# Side-chain replacements in a nanobody designed against a DUF488 protein

The target was a bacterial DUF488 domain-containing protein.

Target sequence: MFMLRTKCILLPPTNSDGVRISVMSRHTLSDGITPDARISPDWSYDLWLKDLAPPDNLVGSFYRGKINFSQYNDLYLAHLRKDLCVIIIKEIARYALHKRVTFLCIELIPTLCHRTPLLYECWRYEPTLHLQNF

Starting nanobody (VHH), numbered sequentially along the chain: QVQLVESGGGLVQAGGSLRLSCAASGLTSSSYVMGWFRQAPGKEREFVAAISSYGLTIYADSVKGRFTISRDNSKNTQYLQMNSLKPEDTAVYYCAASSGIFTPRVRDFDYWGQGTQVTVSS

Computed backbone of the complex, before any changes:
Amino acid sequence: MFMLRTKCILLPPTNSDGVRISVMSRHTLSDGITPDARISPDWSYDLWLKDLAPPDNLVGSFYRGKINFSQYNDLYLAHLRKDLCVIIIKEIARYALHKRVTFLCIELIPTLCHRTPLLYECWRYEPTLHLQNF
Amino acid sequence: QVQLVESGGGLVQAGGSLRLSCAASGLTSSSYVMGWFRQAPGKEREFVAAISSYGLTIYADSVKGRFTISRDNSKNTQYLQMNSLKPEDTAVYYCAASSGIFTPRVRDFDYWGQGTQVTVSS
């Protein structure tokens, strides 16, 4: 029995995290430019799945207040269902049947983060996965 | 300095098999993603396969089920086993590496080999 989970990227790594995968669009401060010194490829994550992150224009629209969180999530789900993302999601979900995987993004509350819809999209392809949404 | 060196290309008849190798040196992170791209004459470079150091793989639809990517992390070497080759697979095959980004996108690969020719005759 294997685990696919989500976690804030700033929380300390644990052995239960398994392979730590960043799904953030950028590893910057809120200005979208300045590198966030709290995030490093040396210790924060093992892999960066940039294609599964929200597109930059979607993130920008949300930050500028042009769309609400519900619209943001709907558009993000549409992004995840493009052919490229479907290929990656299916492979991650299959991999998680045998190895622990943790998706990482910046929010402390998972229901306010794109990692939640991503987690359940993986489960939709592999319903036997054990999920933890942190 | 990162260097990627391909080998194993050549001429093969349709239906045949070929195994490409790519040795990497100078990689400073264990999180490097390695991949294969190909370019036929007059076409843009297209994604073939990628593999992470953790064994996560992705394939282009056109090669799925026929090609297998693998990796020996102790040697920083990746392999592409190409079975059931078709004339459409004729191209220069490029080894590539990304600094931790797991992606099929050309633009996110930082390092490239010189390429090795694969020719599949009918």
């Amino acid at each position: 029995m294997f685990m696919l989970r989500t976690k804030c990227i700033l929380l300390p790594p644990t052995n239960s995290d398994g392979v730590r995968i960043s799904v953030m669009s950028r590893h910057t401060l809120s200005d979208g430019i300045t590198p966030d010194a709290r995030i490093s490829p040396d210790w924060s994550y093992d892999l960066w799945l940039k294609d599964l992150a929200p597109p930059d224009n979607l993130v920008g629209s949300f930050y500028r207040g042009k769309i609400n969180f519900s619209q943001y999530n709907d558009l993000y789900l549409a992004h995840l269902r493009k052919d490229l993302c479907v290929i990656i999601i299916k492979e991650i979900a299959r991999y998680a049947l045998h190895k622990r995987v943790t998706f990482l993004c910046i929010e402390l509350i998972p229901t306010l983060c794109h990692r939640t819809p991503l987690l359940y999209e993986c489960w939709r392809y592999e319903p036997t996965l054990h999920l933890q949404n942190f | 300095q990162v260097q990627l060196v391909e080998s194993g290309g050549g001429l093969v008849q349709a239906g045949g098999s070929l195994r490409l190798s790519c040795a990497a040196s100078g990689l400073t992170s264990s999180s490097y993603v390695m991949g294969w791209f190909r370019q036929a004459p007059g076409k843009e470079r297209e994604f073939v396969a990628a593999i992470s150091s953790y064994g996560l793989t992705i394939y282009a639809d056109s090669v799925k089920g026929r090609f297998t990517i693998s990796r020996d992390n102790s040697k920083n070497t990746q392999y592409l086993q190409m079975n059931s080759l078709k004339p459409e697979d004729t191209a220069v095959y490029y080894c590539a590496a990304s600094s931790g980004i797991f992606t099929p996108r050309v633009r996110d690969f930082d390092y490239w080999g010189q390429g090795t020719q694969v020719t599949v005759s009918s």

No binder described here was made or assayed; all structures and effects on binding are predictions.

## Ser52 to Arg and Ile101 to Arg

Replacing binder Ser52 in CDR2 and Ile101 in CDR3 with arginines gave a candidate that scored far below the starting design, which served as the initial reference. Ser52 had rested against target Leu47, and Ile101 against target Trp48. The candidate could not be placed on the target with confidence, so its contacts were unknown. Long, charged side chains may have suited these nonpolar neighbours poorly. Neither replacement was kept.

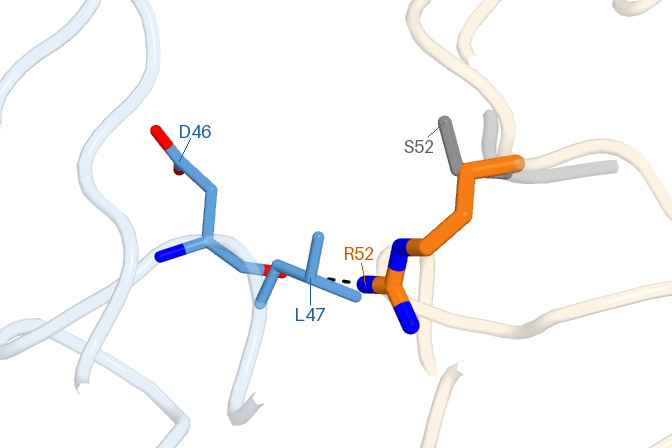
Binder Ser52 to Arg beside target Asp46 and Leu47, with the old side chain in gray, the new one in orange and target residues in blue. Dashes in these pictures mark polar contacts in a single prediction; only those that persist from model to model count as bonds in the text.

## Ile58 to Val and Arg105 to Lys

With Ile58 changed to Val and Arg105 to Lys, the nanobody was far less likely to bind, by the model, and the reference stood. Binder Ile58 had contacted target Ile88 and Glu91, while binder Arg105 had formed a salt bridge with target Asp51 and lain against target Leu84. No reliable pose emerged for the candidate. Valine is a carbon shorter than isoleucine, and lysine keeps the charge of arginine without its broad guanidinium group, so either conservative change could have loosened the fit.

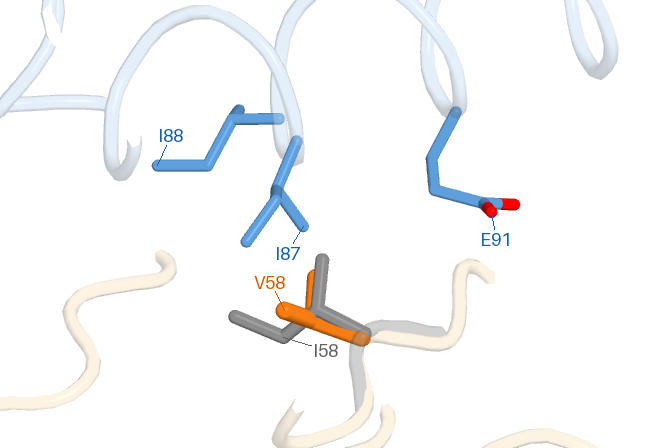
Binder Ile58 to Val, overlaid on the reference pose, with target Ile87, Ile88 and Glu91.

## Tyr54 to Ile and Leu56 to Ala

The candidate carrying Tyr54 to Ile and Leu56 to Ala, both in CDR2, scored far below the reference and was dropped. Binder Tyr54 had packed against target Val19, Asp46 and Leu47, with a hydrogen bond to Asp46 and a backbone hydrogen bond to target Tyr95. Binder Leu56 had sat against target Ile92 and Tyr95. The model found no dependable binding mode, possibly because the pair removed an aromatic ring, its hydroxyl and much of the loop's nonpolar surface.

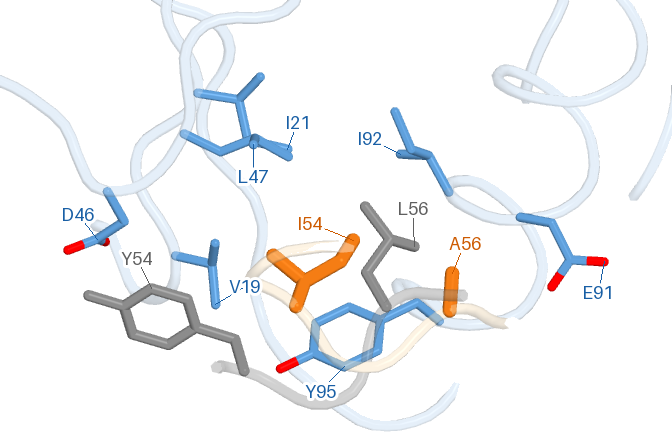
Binder Tyr54 to Ile and Leu56 to Ala among target residues including Val19, Asp46, Leu47, Ile92 and Tyr95.

## Ile101 to His and Phe102 to Val

Predicted binding became far less likely when Ile101 was replaced with His and Phe102 with Val. In the reference, binder Ile101 lay against target Trp48, and binder Phe102 made a main-chain hydrogen bond with Trp48 while touching target Leu49. The candidate's position on the target was uncertain. A more polar residue at 101 or a short, β-branched one at 102 may have unsettled this stretch of CDR3, and neither was retained.

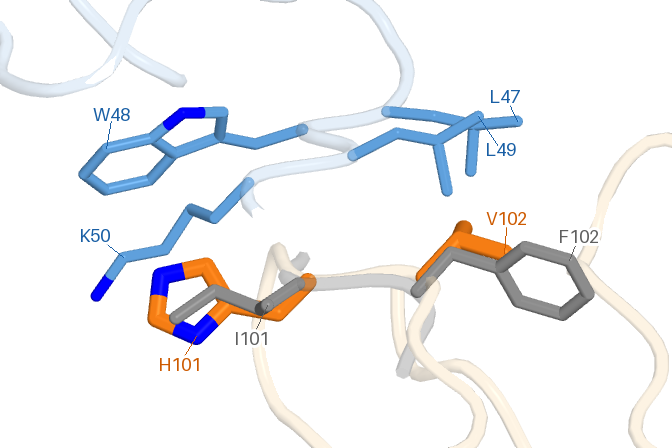
Binder Ile101 to His and Phe102 to Val with target Leu47, Trp48, Leu49 and Lys50.

## Gly100 to Ile and Ile101 to Met

Gly100 to Ile, combined with Ile101 to Met, scored far below the reference and was set aside. The backbone of binder Gly100 had been hydrogen-bonded to that of target Trp48, the residue on which binder Ile101 rested. No trustworthy complex was obtained for comparison. Branching close to the backbone at 100 might have hindered the pairing, or flexible methionine might have fitted the tryptophan less well than isoleucine.

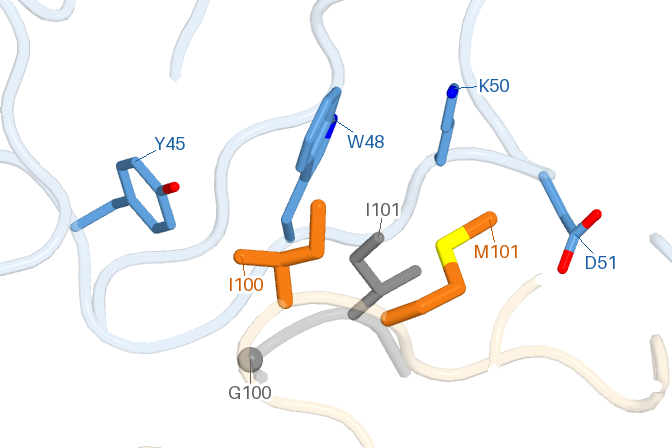
Binder Gly100 to Ile and Ile101 to Met, superposed on the reference pose, with target Tyr45, Trp48, Lys50 and Asp51.

## Ser31 to Ala and Phe102 to Met

A candidate with Ser31 to Ala and Phe102 to Met scored about level with the reference. Binder Ser31, in CDR1, had only grazed target Asp46 and Leu47, and Ala31 made no persistent contact. Binder Met102 preserved both the main-chain hydrogen bond with target Trp48 and the packing on target Leu49, which suggested that position 102 did not need an aromatic ring. The replacements were not carried forward.

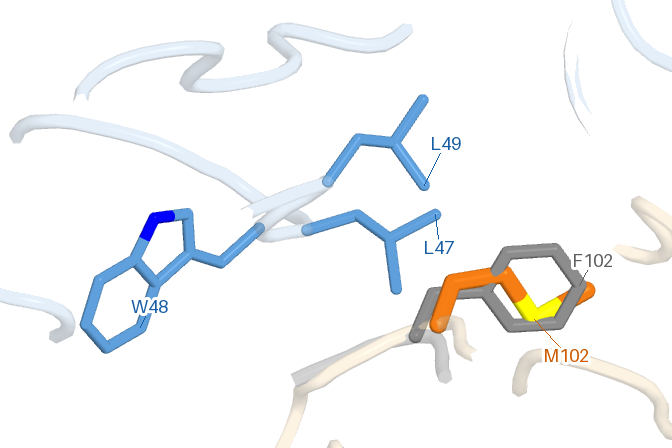
Binder Phe102 to Met next to target Leu47, Trp48 and Leu49.

## Tyr54 to Thr and Leu56 to Tyr

Changing Tyr54 to Thr and Leu56 to Tyr left the nanobody far less likely to bind, by the model, so the reference was unchanged. Binder Tyr54 had covered target Val19, Asp46 and Leu47, and binder Leu56 had met the target helix at Ile92 and Tyr95. The candidate had no well-defined pose. Threonine was probably too short to stand in for the ring at 54, and tyrosine may have been too bulky at 56, but the effects could not be separated.

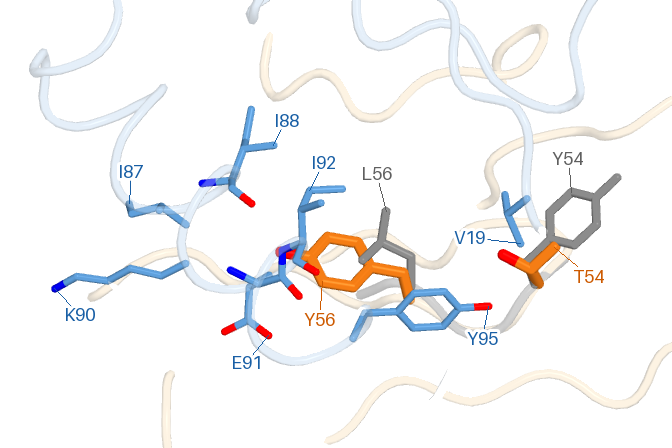
Binder Tyr54 to Thr and Leu56 to Tyr, laid onto the reference pose, with target residues including Val19, Ile88, Glu91, Ile92 and Tyr95.

## Ser31 to Ala and Tyr54 to Trp

Ser31 to Ala together with Tyr54 to Trp scored far below the reference and was discarded. Both binder residues had adjoined target Asp46 and Leu47, Ser31 only marginally, and the new contacts could not be assigned. Because Ala31 had been tolerated alongside Met102, Trp54 was the likelier cause, although it was not tried alone. Tryptophan is larger than tyrosine and lacks the hydroxyl that can bond to an aspartate.

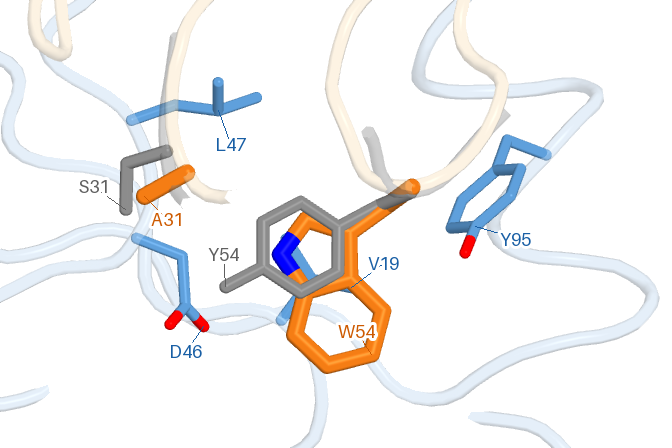
Binder Ser31 to Ala and Tyr54 to Trp with target Val19, Asp46, Leu47 and Tyr95.

## Thr57 to Ala and Gly100 to Lys

The candidate bearing Thr57 to Ala and Gly100 to Lys scored above the reference and took its place, so both replacements were carried forward. Binder residue 57, in CDR2, merely brushed target Glu91 before and after. Binder Lys100 kept the backbone pairing with target Trp48 and also reached target Pro41 and Tyr45, packing against them and hydrogen-bonding to their backbone.

Unlike the isoleucine tried earlier, lysine is unbranched and ends in an amine that can donate hydrogen bonds to carbonyl oxygens. These added loop contacts offered a plausible explanation, although a contribution from Ala57 could not be excluded.

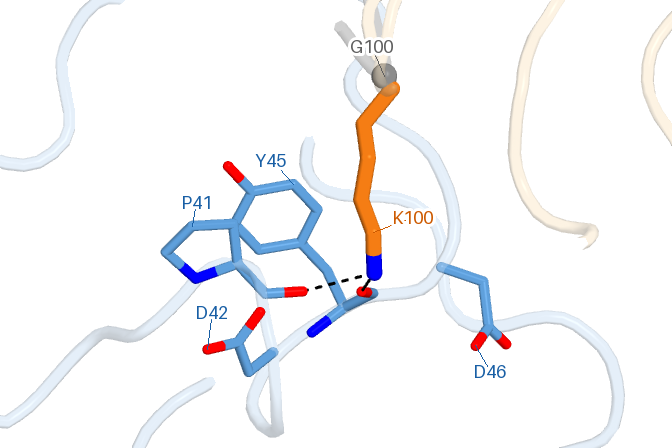
Binder Gly100 to Lys beside target Pro41, Asp42, Tyr45 and Asp46.

## Tyr54 to Met and Phe102 to Trp

By the model, Tyr54 to Met with Phe102 to Trp made binding far less likely than for the new reference, and neither was kept. Binder Met54 still touched target Val19 but lost the packing on target Asp46 and Leu47 and the hydrogen bonds to Asp46 and Tyr95. Nearby, binder Leu56 lost contact with target Ile92.

Binder Trp102 retained the interactions with target Trp48 and Leu49 and added Leu47 and Ile88, while binder Lys100 gained contact with target Asp46. The extra CDR3 packing apparently did not make up for the losses in CDR2, and the large indole may itself have disturbed the fit.

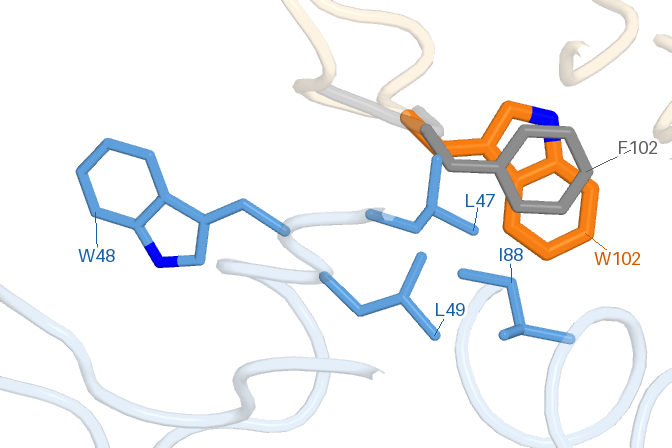
Binder Phe102 to Trp with target Leu47, Trp48, Leu49 and Ile88.

## Tyr54 to Lys and Ile101 to Gly

Replacement of Tyr54 with Lys and Ile101 with Gly produced a candidate that scored far below the reference and was not pursued. In the reference, binder Tyr54 occupied the patch around target Val19 and Asp46, and binder Ile101 contacted target Trp48 and Lys50. The model did not settle on a pose. Lysine could in principle have paired with the aspartate, but the loss of the ring and of the whole side chain at 101 probably outweighed any such attraction.

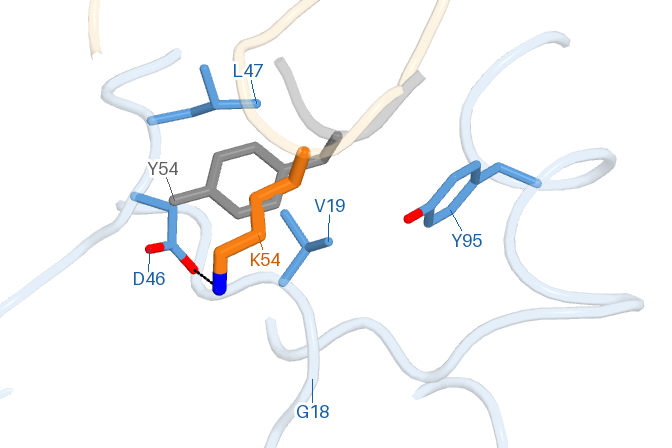
Binder Tyr54 to Lys near target Gly18, Val19, Asp46, Leu47 and Tyr95.

## Phe102 to Leu and Arg105 to Leu

With Phe102 to Leu and Arg105 to Leu, the nanobody was far more likely to bind, by the model, and this candidate became the reference. Binder Leu102 maintained the main-chain hydrogen bond with target Trp48 and the contact with target Leu49. Binder Leu105 gave up the salt bridge to target Asp51 and lay against target Leu84 instead, while binder Pro104 gained contact with target Ile87.

Nonpolar packing along the target helix may have been worth more than the salt bridge, since charged groups pay a cost for shedding water. The earlier lysine would not have offered the same advantage. The two leucines arrived together, however, so their separate contributions were unknown.

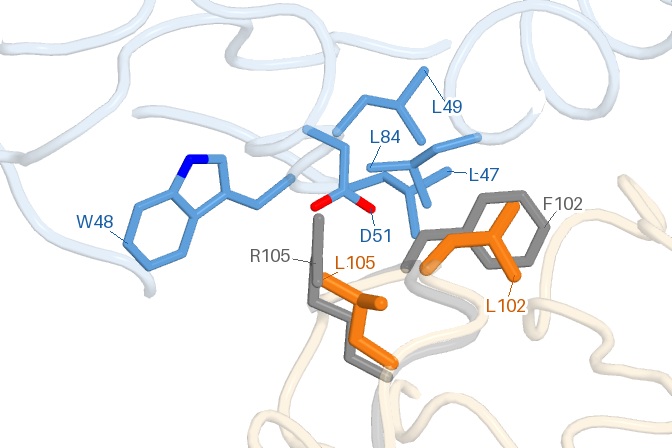
Binder Phe102 to Leu and Arg105 to Leu with target Leu47, Trp48, Leu49, Asp51 and Leu84.

## Ile58 to Met and Thr103 to Asn

The pairing of Ile58 to Met with Thr103 to Asn scored far below the reference, which was retained. Binder Ile58 had leaned on target Ile88 and Glu91, and binder Thr103 had been hydrogen-bonded to target Asp51. No convincing arrangement of the new complex was found. Methionine is nonpolar and asparagine can donate hydrogen bonds, so the result suggested that shape mattered at one or both positions.

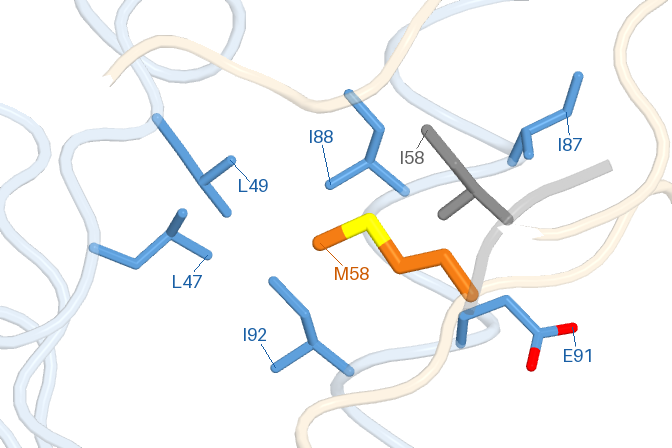
Binder Ile58 to Met among target residues including Ile87, Ile88, Glu91 and Ile92.

## Ile101 to Thr and Pro104 to Leu

Ile101 to Thr and Pro104 to Leu made the candidate less likely to bind, according to the model, and were not adopted. Binder Thr101 only skimmed target Trp48 and Lys50, where isoleucine had packed. Binder Leu104 kept the proline's contacts with target Leu84 and Ile87, adding target Ile88 and a backbone hydrogen bond to target Asp51.

Elsewhere, binder Asp61 met target Ile87 and binder Leu105 met target Asp51, but binder Leu56 parted from target Glu91. Weaker packing at 101, or loss of the proline's restraint on the loop, may have outweighed the new contacts.

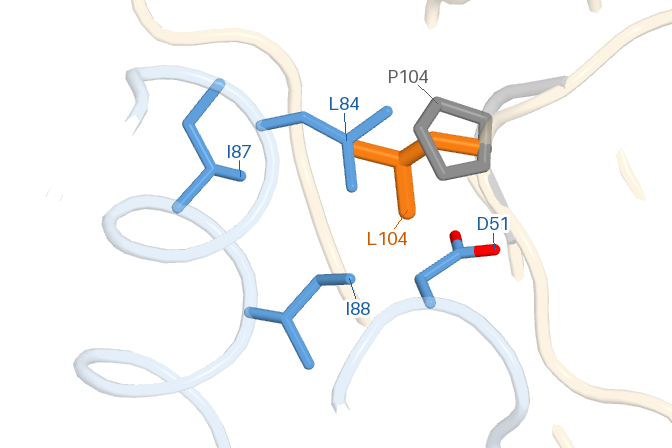
Binder Pro104 to Leu with target Asp51, Leu84, Ile87 and Ile88.

## Ile58 to Val and Pro104 to Leu

When Pro104 to Leu was combined with Ile58 to Val, the candidate scored below the reference and did not replace it. Binder Val58 still touched target Glu91 but no longer reached target Ile88. Binder Leu104, Asp61 and Leu105 gained the same contacts as in the preceding candidate. Both Leu104 candidates thus fell short despite added contacts, consistent with a structural role for the proline, although each also weakened packing at another position.

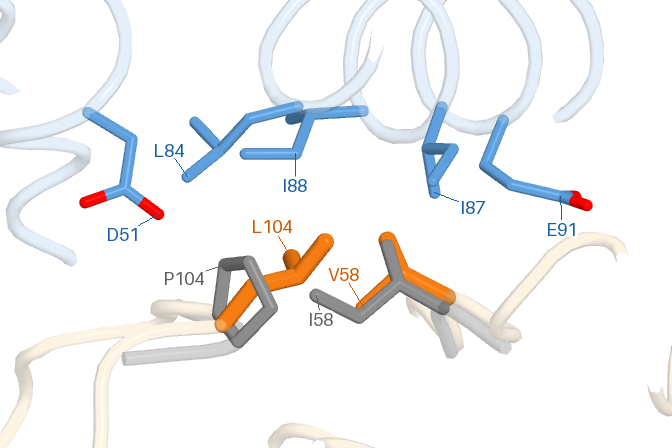
Binder Ile58 to Val and Pro104 to Leu with target Asp51, Leu84, Ile87, Ile88 and Glu91.

## The design with Thr57 to Ala, Gly100 to Lys, Phe102 to Leu and Arg105 to Leu

The best design carried these four replacements, scored far above the starting nanobody and had a confidently predicted interface.

Final sequence: QVQLVESGGGLVQAGGSLRLSCAASGLTSSSYVMGWFRQAPGKEREFVAAISSYGLAIYADSVKGRFTISRDNSKNTQYLQMNSLKPEDTAVYYCAASSKILTPLVRDFDYWGQGTQVTVSS

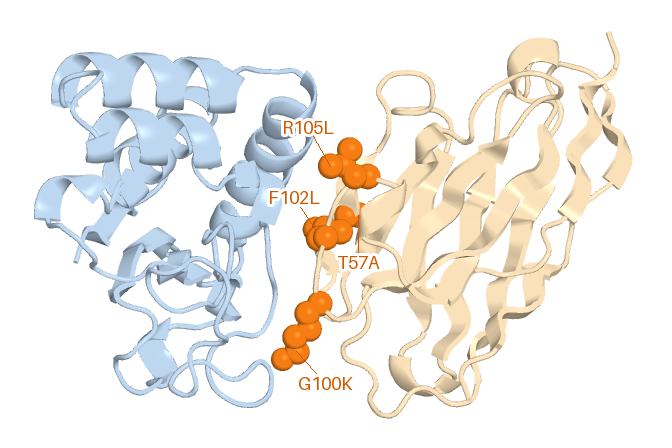
The whole final complex, with the target in pale blue, the binder in pale orange and the side chains that differ from the start as orange spheres.

## What the predictions favored against this target

In CDR3, the predictions favored backbone pairing of binder residues 100 and 102 with target Trp48. The preferred binder side chains were a long, amine-tipped Lys100 reaching the backbone of target Pro41 and Tyr45, a nonpolar Ile101 on target Trp48 and Lys50, and a medium-sized hydrophobic residue at 102 on target Leu49. Leucine, methionine and phenylalanine all made that last contact. Binder Thr103 supplied a hydrogen bond to target Asp51, while binder Pro104 and Leu105 covered the nonpolar helix surface at target Leu84 and Ile87.

In CDR2, the model favored Tyr54, whose ring and hydroxyl suited target Val19 and Asp46. It also favored a small Ser52 against target Leu47, and aliphatic Leu56 and Ile58 along target Ile88, Glu91, Ile92 and Tyr95. Around this core, binder Phe47 touched target Ile87, and binder Lys64 and Asp108 formed salt bridges with target Glu91 and Lys50, respectively, though each also lay near a like charge. Those three positions were not varied.

The predictions argued against replacing binder Tyr54, Leu56, Ile58, Ile101 or Pro104, since every candidate that did so scored lower, even when the change was conservative or added contacts. All replacements were made in pairs, so these single-position preferences remained inferences. Overall, the model favored leaving that core intact, extending a side chain to the target loop and presenting nonpolar residues to the target helix.